Interviewer: The target is a PLAT domain-containing protein from seed plants: MGTRVNDHHLLFFFALILSSAIVAQSDDCVYTVYVRTGWIMKAGTDSIISLTLYSEDGDYMEISNLETWGGLMEDGHDYFERTNLDIFSGRGRCLKTAVCAMNLTSDGSGPHHGWYCDNVEVTSTGAHISCAQKQFSVGQWIALDSPPYELTAIRNECPSDLKNHRKDQQQQQIPSDLGHLTDT

The starting nanobody is: EVQVVESGGGLVQPGGSLRLSCAASGFTFSSSFHLFGWYRQAPGNQHERVAIIGVYGTAYYPDSVKGRFTISRDNAKNTGYLQMNSLKSEDTAVYYCATEDLRAVLYKTYYWGQGTQVTVSS

A model of the two together, with the target as the first chain:
């Protein structure tokens, strides 16, 4: 009775592969996202809308295309059109703490890229966690041709332990005095 | 470390053309969601955005340069461009390229260079 060193080496390789597969199977939470498009003229968009959800300490779950990830409206529904309440639900990795921040981004694609978003509400639940709910007020254009001329809206209502990520931002900003970008 | 460097400025007569370049390093346009734009500032004036191009190549211009300026980018060279045609004396300024990382973190991240001088005079 003897075990060769090569046989133990193969068992370690299989264990590593299984560990990687187990990590890939950890998507056990259900998220439901409610998005309200505003009532103002041309508020709707044809662009692809993504949403990244954050909990404390920078933990995150990314949704690269809300519509294909979890669109729940009826067949033929025109998502992100003026006055819509669009509902999305899908599976995603569980976050360590409740959702407290988001990055809402348009890719600026399509013939009607500008989007006025009123708000985003997120609910989340898992097999062994309580349902949680967070609402983010947006109330702005997400567009390159309307103020504030940005394709990303960030809302961060997390505890202050995220402050370390903010300290060096000012040297990376475009000079703030952009007269043609402010047409109020 | 993300950096952008402008080049291609110079002296040109009214009606002339210049092509500005924006060489990027520390990221790749092809592998990330970056907006890319050109800005200018004349002495005593505020910065003006003169072009911006989205991830998929749709461009936006203010009326002051629309039809004369064209923004583009070459993802293989990691370089952005501003083609300036039919130049006027009021186009004299320092021109800056800038990029915004749409997928950075919970704060907006912009990178801009030191600029390149464009002078339009006879």
């Amino acid at each position: 009775m003897g075990t060769r060193v090569n046989d133990h080496h193969l068992l370690f390789f299989f264990a590593l592969i299984l560990s990687s597969a187990i990590v890939a199977q950890s998507d056990d939470c259900v998220y439901t996202v409610y998005v309200r498009t505003g009532w103002i003229m041309k508020a709707g968009t044809d662009s692809i809308i993504s949403l990244t959800l954050y909990s404390e300490d920078g933990d995150y779950m990314e949704i690269s295309n809300l519509e294909t990830w979890g669109g729940l409206m009826e067949d033929g529904h025109d998502y992100f059109e003026r006055t819509n309440l669009d509902i999305f639900s899908g599976r995603g990795r569980c976050l360590k703490t409740a959702v407290c921040a988001m990055n809402l981004t348009s890719d600026g694609s399509g013939p009607h890229h500008g989007w006025y978003c009123d708000n985003v509400e997120v609910t989340s639940t898992g097999a062994h966690i309580s349902c949680a709910q967070k609402q983010f007020s947006v109330g702005q254009w997400i567009a390159l041709d309307s103020p504030p001329y940005e394709l990303t809206a960030i809302r961060n209502e997390c505890p202050s332990d995220l402050k370390n990520h903010r300290k060096d931002q000012q040297q990376q900003q475009i000079p703030s005095d952009l007269g043609h970008l402010t047409d109020t | 470390e993300v950096q952008v460097v402008e080049s291609g400025g110079g002296l040109v007569q009214p009606g002339g053309s210049l092509r500005l370049s924006c060489a990027a390093s520390g990221f790749t346009f092809s592998s990330s969601f970056h907006l890319f734009g050109w800005y200018r500032q004349a002495p005593g004036n505020q910065h003006e955005r003169v072009a911006i191009i989205g991830v998929y190549g749709t461009a936006y211009y203010p009326d002051s340069v629309k039809g004369r300026f064209t923004i583009s980018r070459d993802n293989a060279k990691n370089t952005g461009y501003l083609q300036m045609n039919s130049l006027k004396s009021e186009d004299t300024a320092v021109y800056y390229c800038a990029t915004e990382d749409l997928r950075a973190v919970l704060y907006k991240t912009y990178y801009w260079g030191q600029g390149t001088q464009v002078t339009v005079s006879s």

Designer: All structures and binding outcomes here are predicted rather than measured.

Interviewer: The first step mutates the nanobody with G54E in CDR2 and L102V in CDR3. G54 grazes target L144, while L102 rests on target T105 and L151. What happens?

Designer: Predicted affinity decreases, so the parent sequence stays. No reliable pose emerges. Glutamate may crowd the space glycine leaves, or the shorter valine may fall short of leucine's partners.

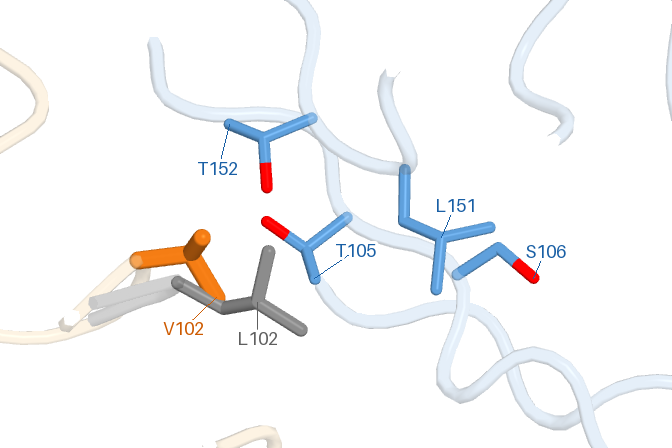
L102V beside target T105, S106, L151 and T152, with the old side chain gray, the new one orange and target residues blue. In every panel, a dashed line is a polar contact in that particular model; the discussion ignores those that don't recur across predictions.

Interviewer: What about L106N and Y110Q in CDR3? L106 lies against target Y54, and Y110 hydrogen-bonds to target E150 and touches I174.

Designer: The pair underperforms in silico and is dropped. Its placement is uncertain, but both amides offer less nonpolar surface, which may matter beside target Y54 and I174.

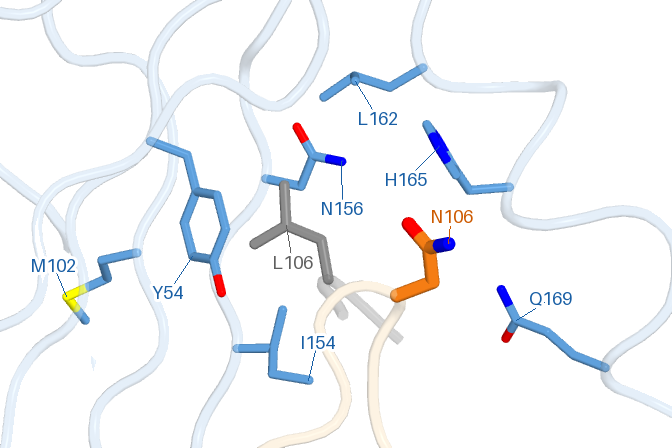
L106N laid onto the parent's pose, near target Y54, M102 and I154.

Interviewer: Next come Y60Q in CDR2 and Y107N in CDR3. Y60 hydrogen-bonds to target H113 and sits against H113, L144 and D145. Y107 meets target Q169.

Designer: Predicted affinity decreases, and neither is kept. There is no dependable pose, so lost aromatic packing is only a guess, and I cannot assign it to either site.

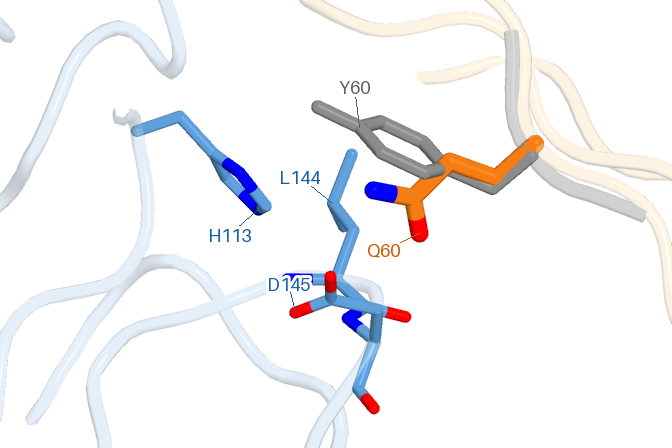
Y60Q laid onto the parent's pose, with target H113, L144 and D145.

Interviewer: How do F29L in CDR1 and K108P and T109I in CDR3 fare? Only K108 has steady contacts, touching target E150 and hydrogen-bonding to the backbone of target T152.

Designer: They underperform in silico, leaving the parent sequence in place. The binding mode is unresolved. Proline removes lysine's charge and restricts the loop backbone, a plausible cost, though the other mutations could contribute.

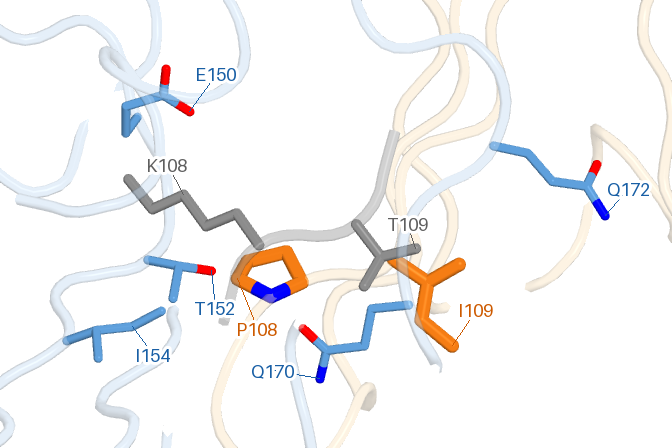
K108P and T109I near target E150, T152 and I154.

Interviewer: And A98M with Y111Q, at the two ends of CDR3? Neither old residue steadily touches the target.

Designer: Predicted affinity is about unchanged, and the parent sequence stays. Neither new residue makes a lasting contact. The pose shifts: binder L102 leaves target T105 but gains a backbone hydrogen bond to T152, while binder R49 loses its bond to the backbone of target L144. These changes may offset each other.

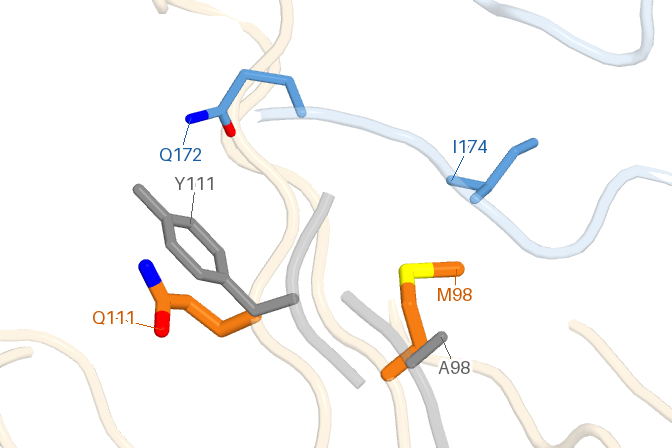
Y111Q and A98M, shown with target Q172 and I174.

Interviewer: Suppose T109I is paired with V105Y in CDR3. V105 only brushes target N103 and I154, and T109 has no steady partner.

Designer: This outperforms in silico and becomes the parent sequence. The Y105 backbone hydrogen-bonds to target N103, while I109 finds no steady contact. In a shifted pose, binder W112 gains target L181, while binder Y39 and Y110 lose their packing on target L178 and I174, respectively. Since the new bond uses backbone, the benefit may come from how the loop settles against the target strand.

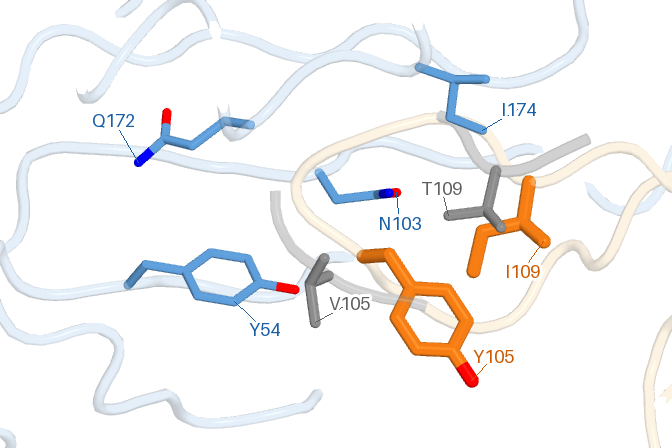
V105Y and T109I with target Y54, N103, Q172 and I174.

Interviewer: What of L35W in CDR1 with L106W? L35 rests on target L151, and L106 on target Y54 and A101.

Designer: Predicted affinity decreases sharply, and both are discarded. No trustworthy pose results. Tryptophan is still hydrophobic, so its bulk may be the trouble at one or both sites.

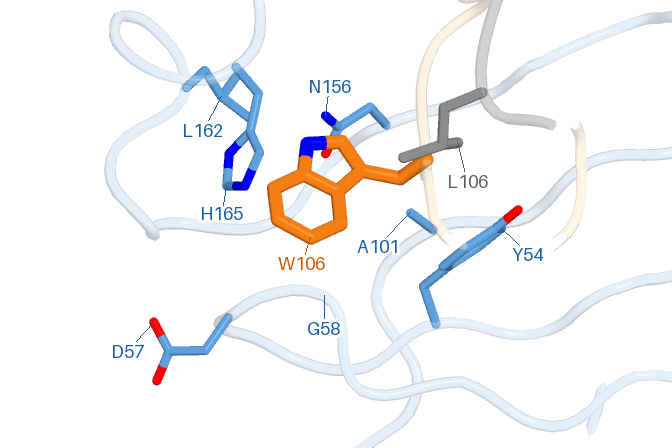
L106W among target Y54, A101 and N156.

Interviewer: Then take L35M with Y107S. L35 contacts target L151, and Y107 now just skims target I154.

Designer: That variant underperforms in silico and is set aside, with no clear placement. Flexible methionine may fit the nonpolar patch less well than branched leucine, but its effect cannot be separated from serine's.

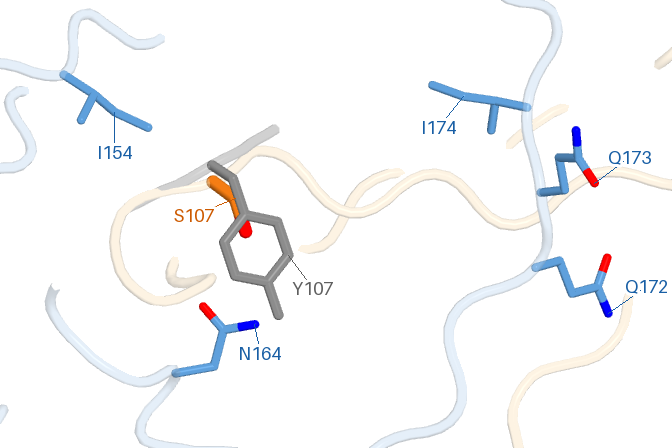
Y107S with target I154, N164 and Q172.

Interviewer: How about Y60H with R103P in CDR3? Y60 hydrogen-bonds to target H113 and leans on it and L144. R103 has only a glancing contact with target N103.

Designer: Predicted affinity decreases, so the parent sequence holds. The new contacts cannot be read reliably. Proline could distort CDR3, and histidine's own effect is not isolated.

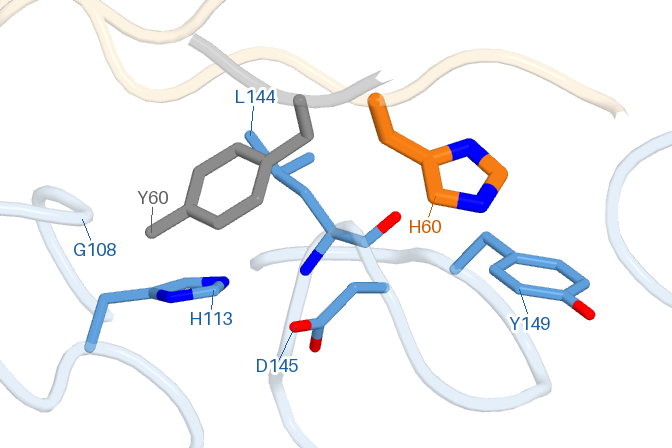
Y60H near target H113, L144, D145 and Y149.

Interviewer: This step combines L35M, Y56Q in CDR2 and L102H. On the target, L35 touches L151, Y56 touches D107 and S109, and L102 touches T105.

Designer: The combination underperforms in silico and is not carried forward. It has no convincing pose. L35M again appears in a loss, but replacing L102 with a polar ring could equally disturb packing.

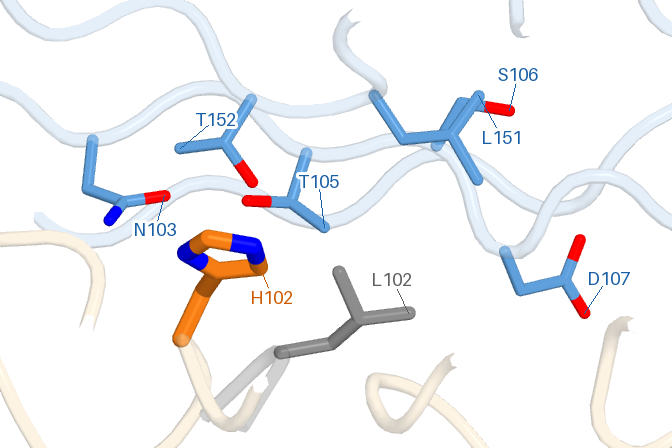
L102H laid onto the parent's pose, near target T105, L151 and T152.

Interviewer: What about S32T in CDR1 and A104G in CDR3? S32 has no steady contact, and A104 lightly touches target Y54 and N103.

Designer: Predicted affinity increases greatly, making this the parent sequence. The G104 backbone hydrogen-bonds to target Y54, while T32 has no regular partner. Glycine's small size and backbone freedom may let the loop approach the strand, although the two mutations are not separated.

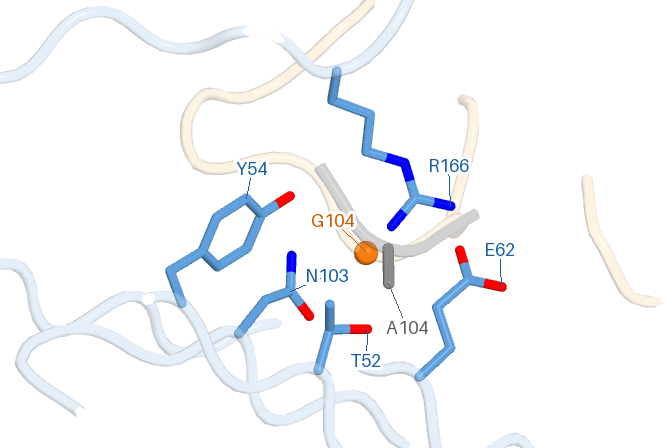
A104G beside target T52, Y54, E62 and N103.

Interviewer: Next are Y56S, Y60H and, in CDR3, E100Q. Y56 rests on target S109. Y60 hydrogen-bonds to target H113 and contacts L144 and D145. E100 sits near the like charge of target E150.

Designer: Together they underperform in silico and are dropped. S56 still meets target S109, H60 keeps target L144 and D145 but loses H113, and Q100 hardly reaches target E150. The pose shifts, bringing binder F33 onto target T105, S106 and D107. Removing an apparent repulsion brings no net gain here, and the contacts do not single out a cause.

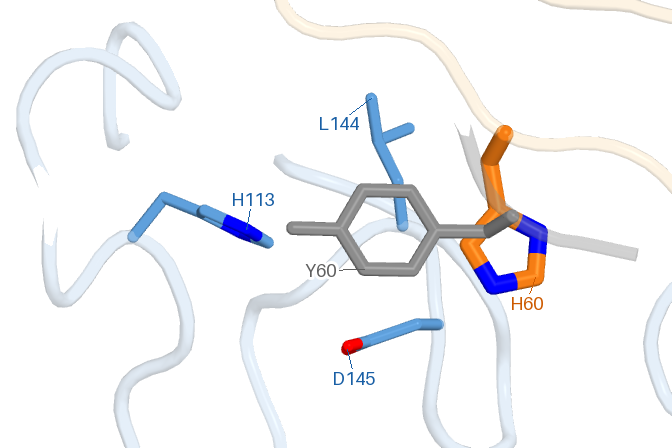
Y60H with target H113, L144 and D145.

Interviewer: And Y56S alongside Y107E and the CDR1 mutation H34Y? Y56 lies on target S109, Y107 grazes target I154 and Q169, and H34 has no steady contact.

Designer: This set outperforms in silico and is the new parent sequence. Y34 has no steady contact either, S56 brushes target G108 and G110, and E107 brushes target I154. Elsewhere, binder V55 meets target S109, binder Y105 meets target Q169, and the binder R103 backbone hydrogen-bonds to target R166. The gain may be indirect, with smaller side chains letting neighbors settle.

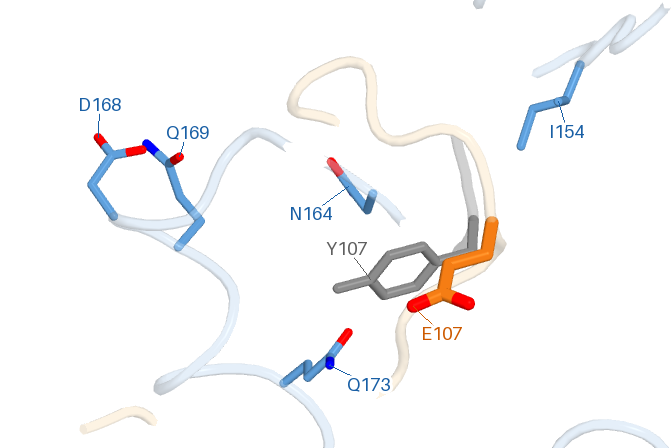
Y107E near target I154, D168 and Q169.

Interviewer: What happens with Y60K and Y110L? Y60 still hydrogen-bonds to target H113 and lies against H113, L144 and D145. Y110 scarcely reaches target I174 and T182.

Designer: Predicted affinity decreases steeply, so neither stays. K60 forms a salt bridge with target D145, L110 contacts target I174 and L178, and binder T58 reaches target H113. However, position 60 loses target H113 and L144, binder V55 loses target S109, and binder K108 loses target T152. An exposed salt bridge may be poor compensation for that packing.

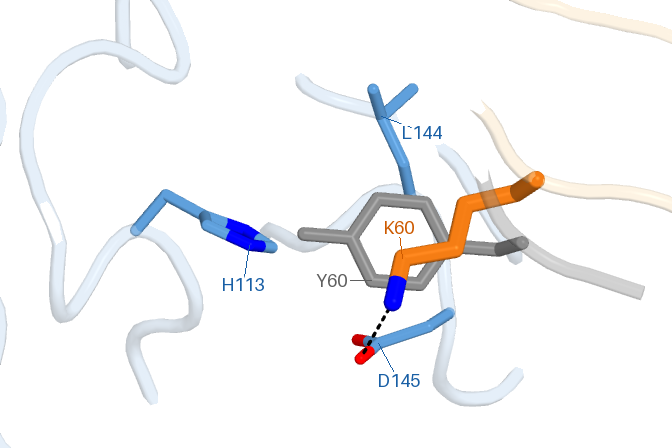
Y60K beside target H113, L144 and D145.

Interviewer: Now consider S56N, Y60H and E107K. S56 skims target G108 and G110, Y60 holds target H113, L144 and D145, and E107 skims target I154.

Designer: Predicted affinity increases, and all three enter the parent sequence. N56 hydrogen-bonds to the backbone of target G110, H60 rests on target Y149, and K107 on target Q169. The pose shifts, placing binder T32 on target D107 and binder T58 on target H113. Binder R103 and Y105 lose target R166, and Y105 also loses target Q169. Asparagine's amide plausibly suits the accessible backbone of a glycine-rich loop. Y60H also appears in two losing steps, so its value may depend on its companions.

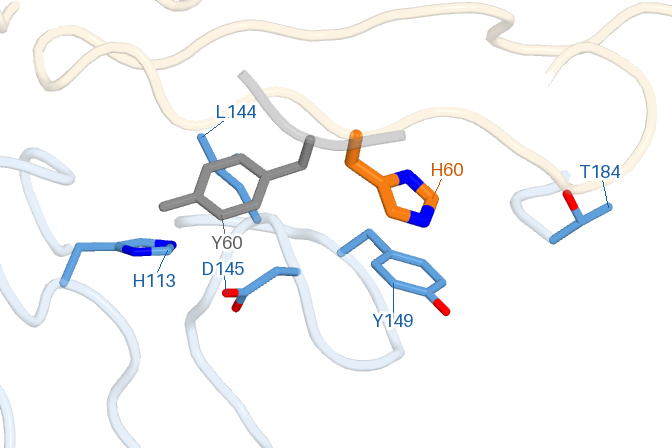
Y60H shown with target H113, L144, D145 and Y149.

Interviewer: How do E100K and G104N fare? E100 remains close to target E150, and the G104 backbone bonds to target Y54.

Designer: They underperform badly in silico and are rejected. No credible pose appears. Lysine should complement target E150, so asparagine may be obstructing the loop's close approach, though the charge reversal could carry its own cost.

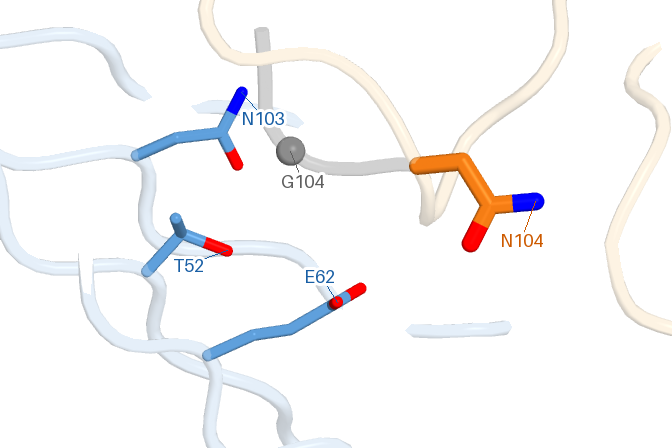
G104N laid onto the parent's pose, near target T52, E62 and N103.

Interviewer: And V55G, N56A and G104S? In CDR2, V55 touches target S109 and N56 bonds to the backbone of target G110. G104 bonds to target Y54.

Designer: Predicted affinity decreases by a wide margin, and the parent sequence stays. G55 has no steady contact, A56 touches target S109, and S104 only grazes target N103, so both hydrogen bonds are gone. The pose shifts: binder H60 moves from target Y149 to L144, binder L35 loses target L144, and binder R49 and L102 gain hydrogen bonds to target L144 and T105, respectively. Those gains apparently cannot offset loosening two loops at once.

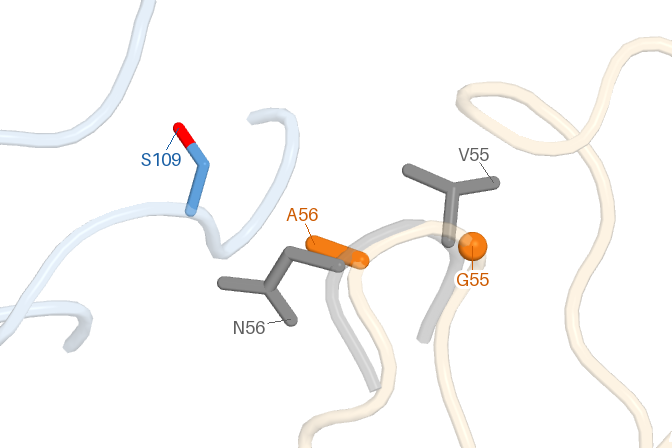
N56A and V55G beside target S109, with the old binder laid onto the new pose.

Interviewer: Which design comes out best overall?

Designer: The one from the S56N, Y60H and E107K step. It far outperforms the start in silico and has a confidently predicted interface. Relative to the start, it carries S32T, H34Y, Y56N, Y60H, A104G, V105Y, Y107K and T109I: EVQVVESGGGLVQPGGSLRLSCAASGFTFSSTFYLFGWYRQAPGNQHERVAIIGVNGTAHYPDSVKGRFTISRDNAKNTGYLQMNSLKSEDTAVYYCATEDLRGYLKKIYYWGQGTQVTVSS

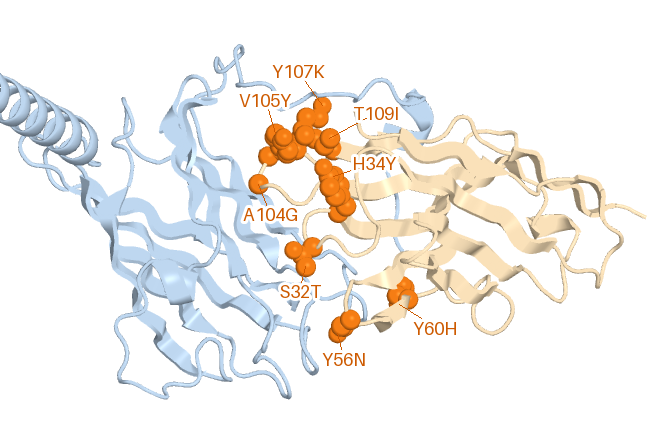
The whole final complex, with the target pale blue, the binder pale orange and side chains that differ from the start as orange spheres.

Interviewer: What does this target want from a binder?

Designer: The predictions favor a CDR3 whose backbone lies close to the target's strands, with glycine at 104 bonding to target Y54 and Y105 bonding to target N103. They favor medium-sized hydrophobic side chains at 35 and 106, where leucines cover target L144 and L151, and Y54 and A101, respectively. Binder K108 supplies a positive charge for target E150, and framework H47 and W112 lie against target L178 and its neighbors.

In CDR2, they favor valine at 55 for packing on target S109 and asparagine at 56 for bonding to target G110. Position 60 seems to suit a ring, either tyrosine by target H113 or, in the shifted pose, histidine by target Y149. Position 107 tolerates either charge.

Because mutations always come in groups, each preference is an inference. With that caution, the predictions argue against side chains at 104, tryptophan at 35 or 106, replacing L102, proline at 103 or 108, and changing 60 or 100 for charge matching alone.